Side-chain changes in a minibinder against Imm1

The surface that this binder covered on the bacterial immunity protein Imm1 was mostly helical, with a short loop along one side and charged residues bordering a hydrophobic patch. All structures and outcomes here were model predictions, and experiments might show something different.

The target sequence was: MDNKKIVDKIVLCGSNAYEKKYYFNKDFDKIPEQVKEDLHIMCVLFTEEVGGIFLIAFDEDGIPIIQTDSDENDFYYDEVSAGLLVKEVQKNKRELFEALTLYYRVFILKEDPAKILAEVEGTRDE

The starting binder, 64 residues long, was: SEAAREEEEALERLEGLIRRVEAKIEATTDGEIKQFYQQILDALKEMRKAQIERMEINRRLAGQ

Co-folded model of the target and the binder:
Amino acid sequence: MDNKKIVDKIVLCGSNAYEKKYYFNKDFDKIPEQVKEDLHIMCVLFTEEVGGIFLIAFDEDGIPIIQTDSDENDFYYDEVSAGLLVKEVQKNKRELFEALTLYYRVFILKEDPAKILAEVEGTRDE
Amino acid sequence: SEAAREEEEALERLEGLIRRVEAKIEATTDGEIKQFYQQILDALKEMRKAQIERMEINRRLAGQ
Repeated sequence: MDNKKIVDKIVLCGSNAYEKKYYFNKDFDKIPEQVKEDLHIMCVLFTEEVGGIFLIAFDEDGIPIIQTDSDENDFYYDEVSAGLLVKEVQKNKRELFEALTLYYRVFILKEDPAKILAEVEGTRDE
Repeated sequence: SEAAREEEEALERLEGLIRRVEAKIEATTDGEIKQFYQQILDALKEMRKAQIERMEINRRLAGQ
């Protein structure tokens, strides 16, 4: 049983340095424009810094996760630097990510009211 | 009934969520994040209003 749960995740946005393209999921168009601009800048700056592909998606519990990837022929892609930058983004954008979880629970999962409430406080504060 | 209990529990958690978002708005100084939380709070209050209205309708129908 190896079915990776990537297909179960809803992608919010991402940047692809190989194609020089930014993707934003229109299901989230109601997010305030300033926040969408912050997401755009974050994704593009990430891939300009380390290359490759950068995605923000929601897991099954509505928690934003960062996924990074690189072309198998990209010998310049530094996975260690990418991982360190992911941790820096998660730290610096913690409030944004918490708000995204709430938005996802309220606006995407609203057809399941019990679920909206269950996991809002499941985010660790550390 | 089980359905009524589930609705009451959902309302209680929704009320808790509203209080948490209100606290986040008060604690947040970043205007963009504050605006984002405010949008979420407005949606939660509409959900609460709809939940309360549904529970009131069900109570009136059961009292018939």

Two binder helices faced the target. Each variant carried one change to the template, meaning the best binder so far.

We began with E to G at position 32, in the second helix, and predicted binding was stronger. The glutamate had rested against target Q34, close to the negative charge of target D38. Glycine only grazed the target, while binder L14 and L17 gained contacts and Q39 and L44 lost some. Relief of charge repulsion probably helped, and the change entered the template.

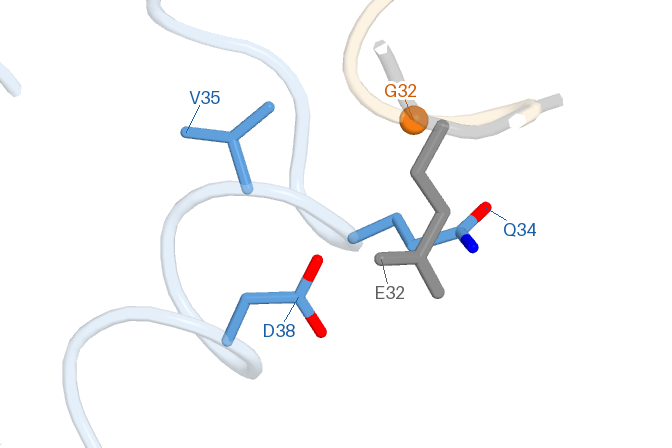
E to G at position 32 near target Q34, V35 and D38, with the old side chain gray, the new one orange and target residues blue. Dashes in these pictures mark polar contacts in a single prediction; only those that persist from model to model count as bonds in the text.

With I to K at position 40, the design ranked far worse. The isoleucine had lain against target L102 and Y103, and the lysine variant could not be placed reliably. The likely cause was a charge forced into a hydrophobic site.

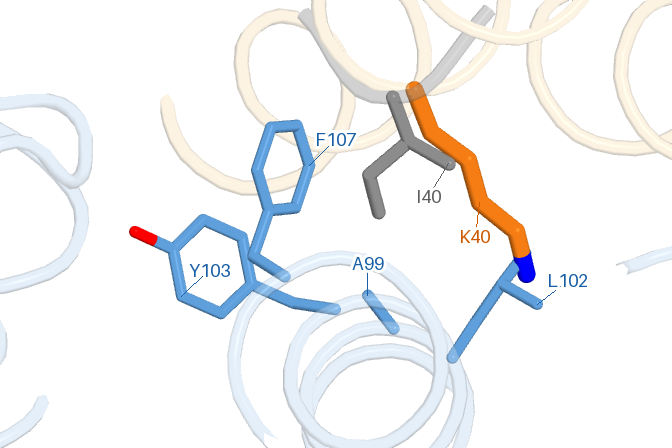
I to K at position 40, laid onto the template's pose, with target A99, L102, Y103 and F107.

In the first helix, R to L at position 13 was predicted to be harmless. Both side chains met target A114 and L117, suggesting that arginine contributed through its carbon chain more than its charge.

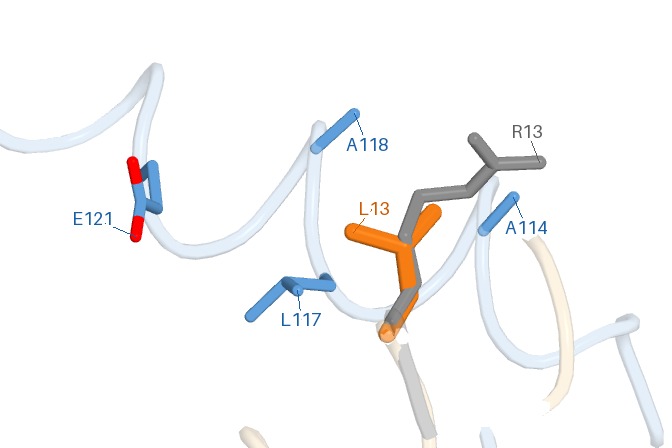
R to L at position 13, beside target A114 and L117.

T to K at position 28, in the binder's loop, left the ranking about level. Threonine's hydrogen bond to target E95 disappeared, lysine found no lasting partner, and contacts elsewhere shifted. That bond appeared dispensable.

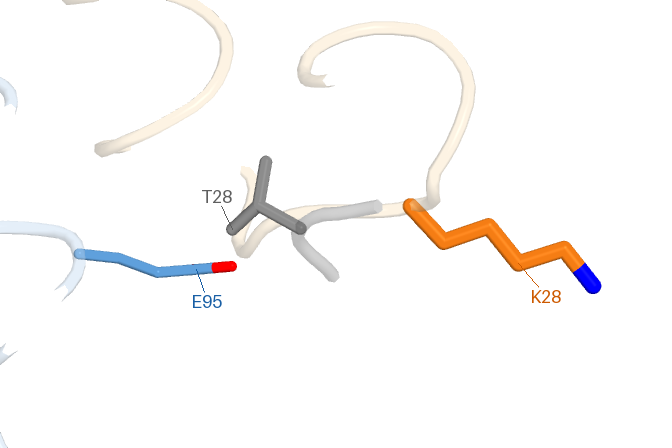
T to K at position 28, with target E95.

L to A at position 17 came out behind in the prediction. Leucine had reached from the first helix to target P113 and I116. Alanine met target A114 and L117 instead, and binder R13 and L14 lost their contacts. Despite gains elsewhere, the shorter side chain seemed to seat the helix less well.

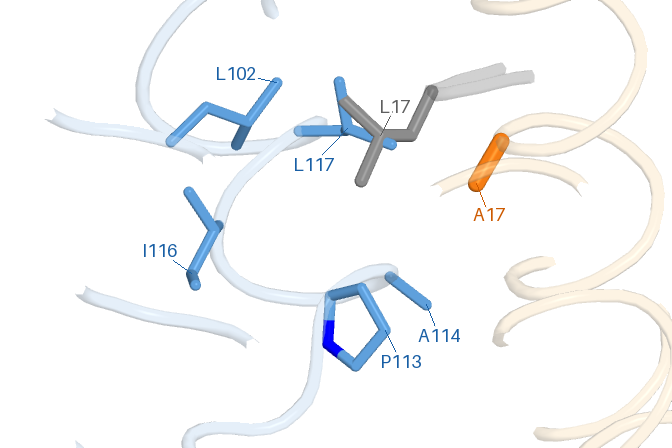
L to A at position 17, among target P113, A114, I116 and L117.

One turn along, R to Y at position 20 made the modelled interaction much stronger. Arginine had only skimmed target L117 and V120, whereas tyrosine settled against V120. A broad ring presumably suited this nonpolar surface better than a flexible, charged chain. This variant became the template.

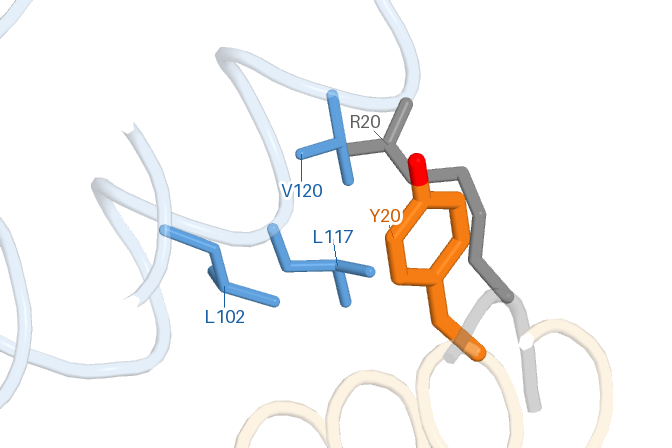
R to Y at position 20, with target L102, L117 and V120.

G to Y at position 16 was predicted to be harmful. Glycine had scarcely reached target L117, while tyrosine leaned on it and formed a hydrogen bond to target E121. Those added contacts did not explain the decline.

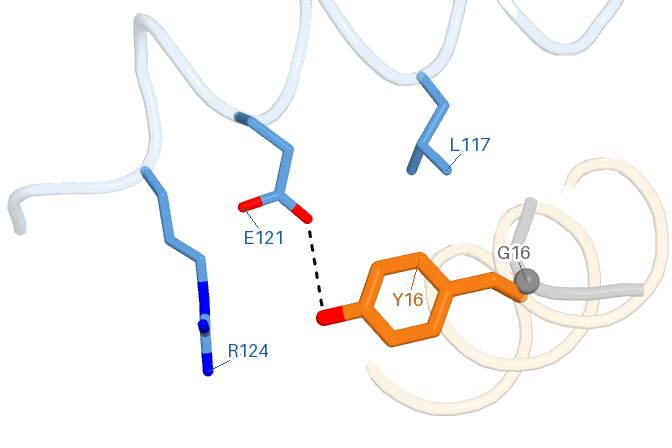
G to Y at position 16, near target L117, E121 and R124.

Predicted binding hardly moved with K to M at position 24, in the first helix. A salt bridge to target E98 gave way to a faint contact. Surface salt bridges compete with water, which may be why this one could be spared.

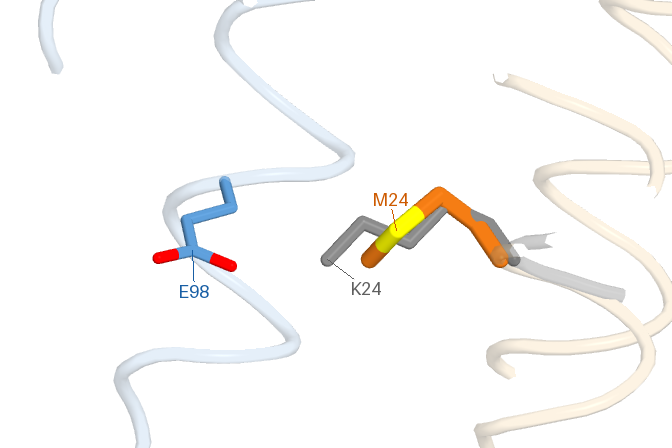
K to M at position 24, beside target E98.

Back in the second helix, Q to E at position 39 weakened predicted binding. Glutamine had formed a hydrogen bond to the backbone of target K30, and glutamate instead rested against target P32. The two side chains are similar in size, so the new charge was a plausible cause.

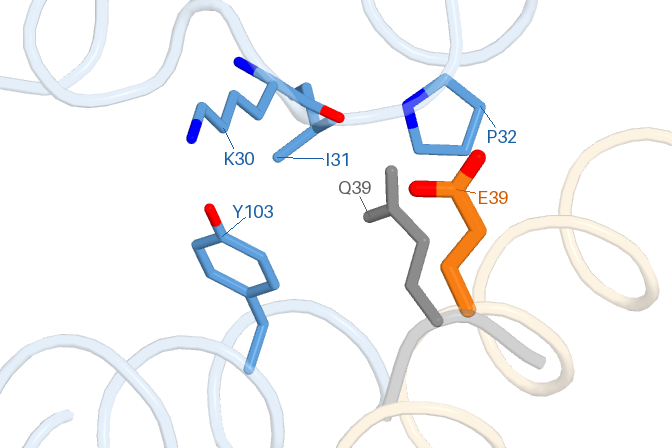
Q to E at position 39, with target K30, I31 and P32.

Y to E at position 37 ranked about the same as the template. Tyrosine had covered target A99 and L102, while glutamate merely brushed A99, and binder K24 gained packing against target E98. The ring apparently mattered less than its contacts suggested.

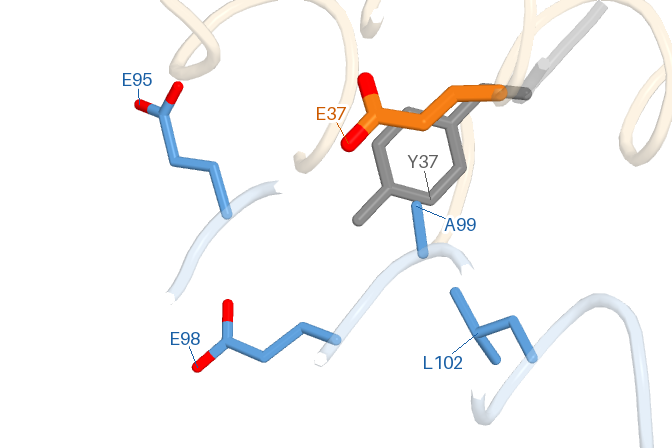
Y to E at position 37, near target E98, A99 and L102.

Next door, F to L at position 36 came out ahead in the prediction. Phenylalanine had sat among target I31, P32, V35, L96, A99, L100 and Y103. Leucine kept all but V35 and L96, so perhaps the smaller side chain fitted this hydrophobic pocket with less strain. The change was carried forward.

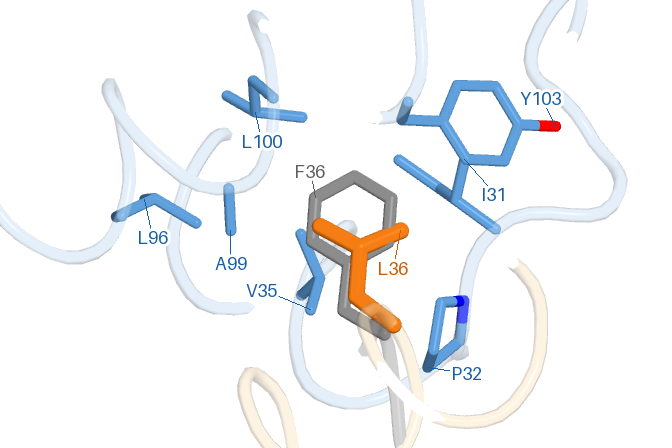
F to L at position 36, among target I31, P32, V35, L96, A99, L100 and Y103.

Y to F at position 37 was neutral in the prediction. Either ring lay against target A99 and L102, and binder L36 picked up a contact with target V35. The tyrosine hydroxyl seemed unnecessary.

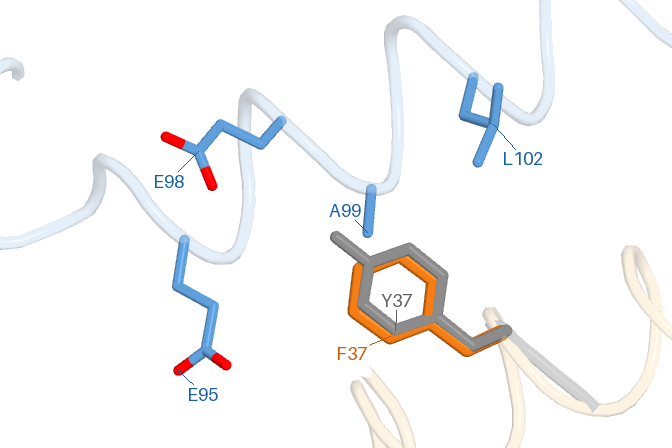
Y to F at position 37, beside target A99 and L102.

With Q to V at position 39, the modelled interaction held steady. Valine gave up the hydrogen bond to target K30, kept target P32 and reached target F107, while binder L36 traded target I31 for V35. Since both valine and glutamate lacked that bond, charge looked the likelier reason for glutamate's decline, although valine's new packing may have compensated.

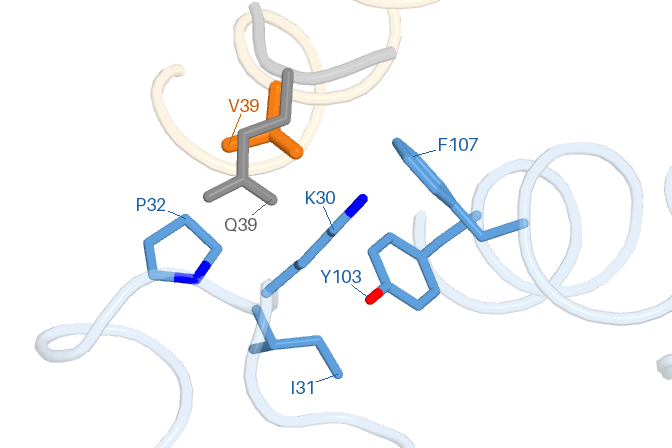
Q to V at position 39, with target K30, P32 and F107.

R to V at position 13 made little difference to the ranking. Valine retained target A114 and L117 and added P113, and binder Y20 reached target L102. As with leucine, a nonpolar side chain seemed to serve as well as arginine.

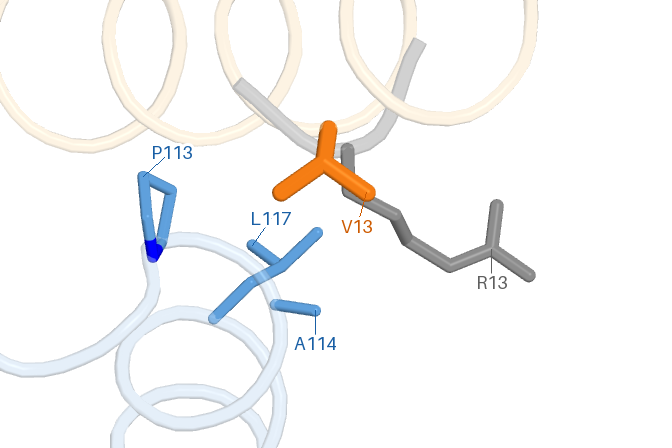
R to V at position 13, near target P113, A114 and L117.

M to I at position 47, farther along the second helix, was predicted to be harmless. Methionine had made glancing contact with target V106 and P113, and isoleucine with P113 alone, so there was probably little to lose.

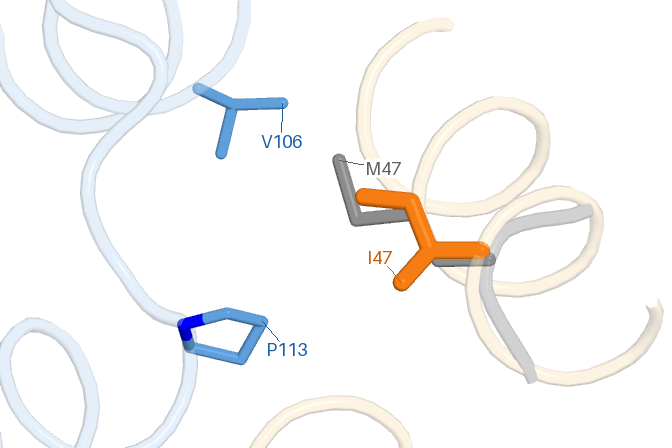
M to I at position 47, with target V106 and P113.

In the binder's loop, D to A at position 30 left predicted binding essentially unchanged. It removed a negative charge near target D38, but alanine made no stable contact, and binder T28 lost its hydrogen bond to target E95. These effects may have been small or may have cancelled.

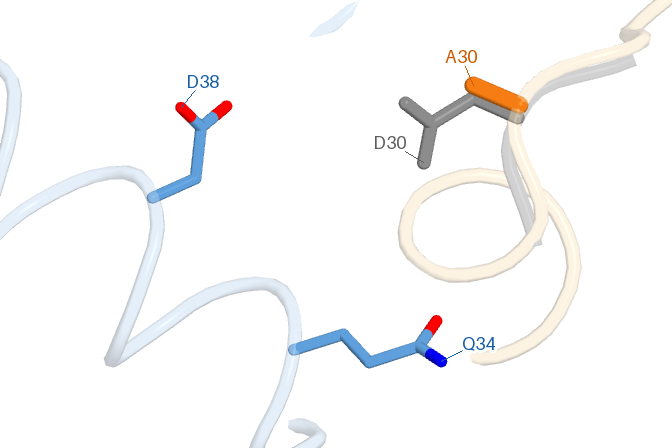
D to A at position 30, near target Q34 and D38.

G to V at position 16 came out about even with the template. Valine lay against target L117, which glycine had hardly reached. The site seemed to accept a modest side chain more readily than the bulky tyrosine.

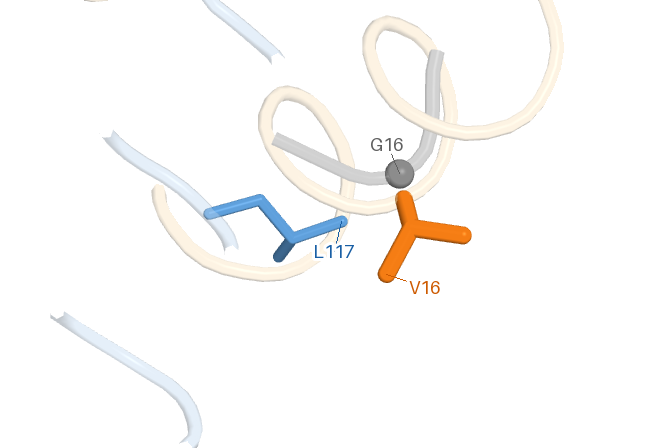
G to V at position 16, beside target L117.

The modelled interaction got weaker with L to Q at position 17. Leucine had contacted target P113, I116 and L117. Glutamine kept P113 and L117 and formed a hydrogen bond to the P113 backbone, but it lost I116, and binder Y20 came away from target V120. As with alanine, the result suggested a need for hydrophobic bulk reaching I116.

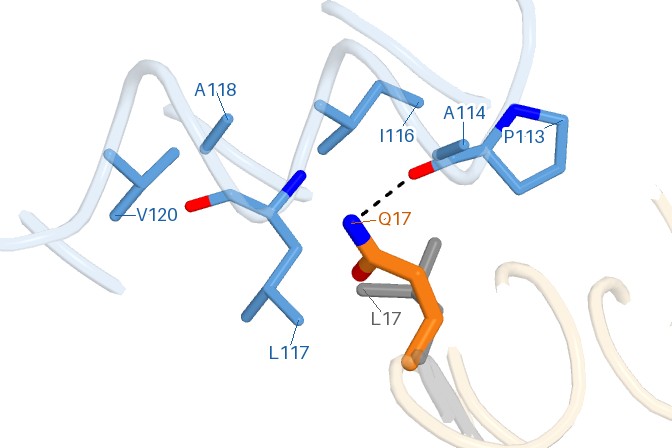
L to Q at position 17, among target P113, I116, L117 and V120.

The best design overall combined E to G at position 32, R to Y at position 20 and F to L at position 36. It ranked far better than the start, and its interface was predicted with confidence.

Its sequence was: SEAAREEEEALERLEGLIRYVEAKIEATTDGGIKQLYQQILDALKEMRKAQIERMEINRRLAGQ

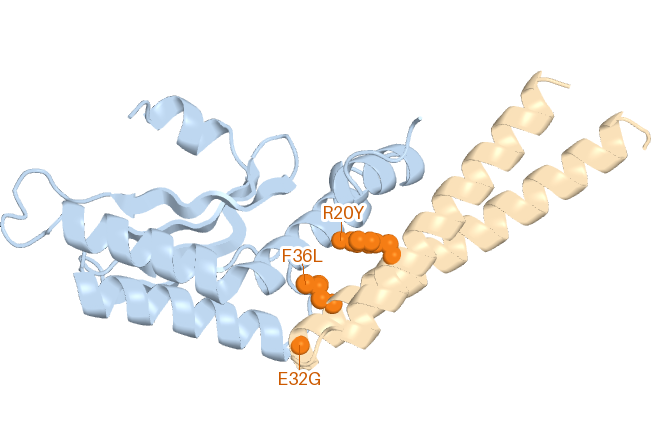
The whole final complex, with the target pale blue, the binder pale orange and the side chains that differ from the start as orange spheres.

Taken together, the predictions favored hydrophobic contact from both binder helices. On the second, they preferred leucine to phenylalanine at position 36, between the target's loop and helix, and isoleucine at position 40, against target L102 and Y103. On the first, they favored leucine at position 17, reaching target I116, and tyrosine at position 20, against target V120. Near the target's acidic D38, glycine was preferred to glutamate at position 32.

Binder positions 13, 24, 28, 30, 37 and 47 tolerated the changes tried, and a new hydrogen bond did not guarantee a better rank. The predictions argued against a small or polar side chain at position 17, a bulky ring at position 16, a negative charge at position 39 and, above all, a charged residue such as lysine at position 40.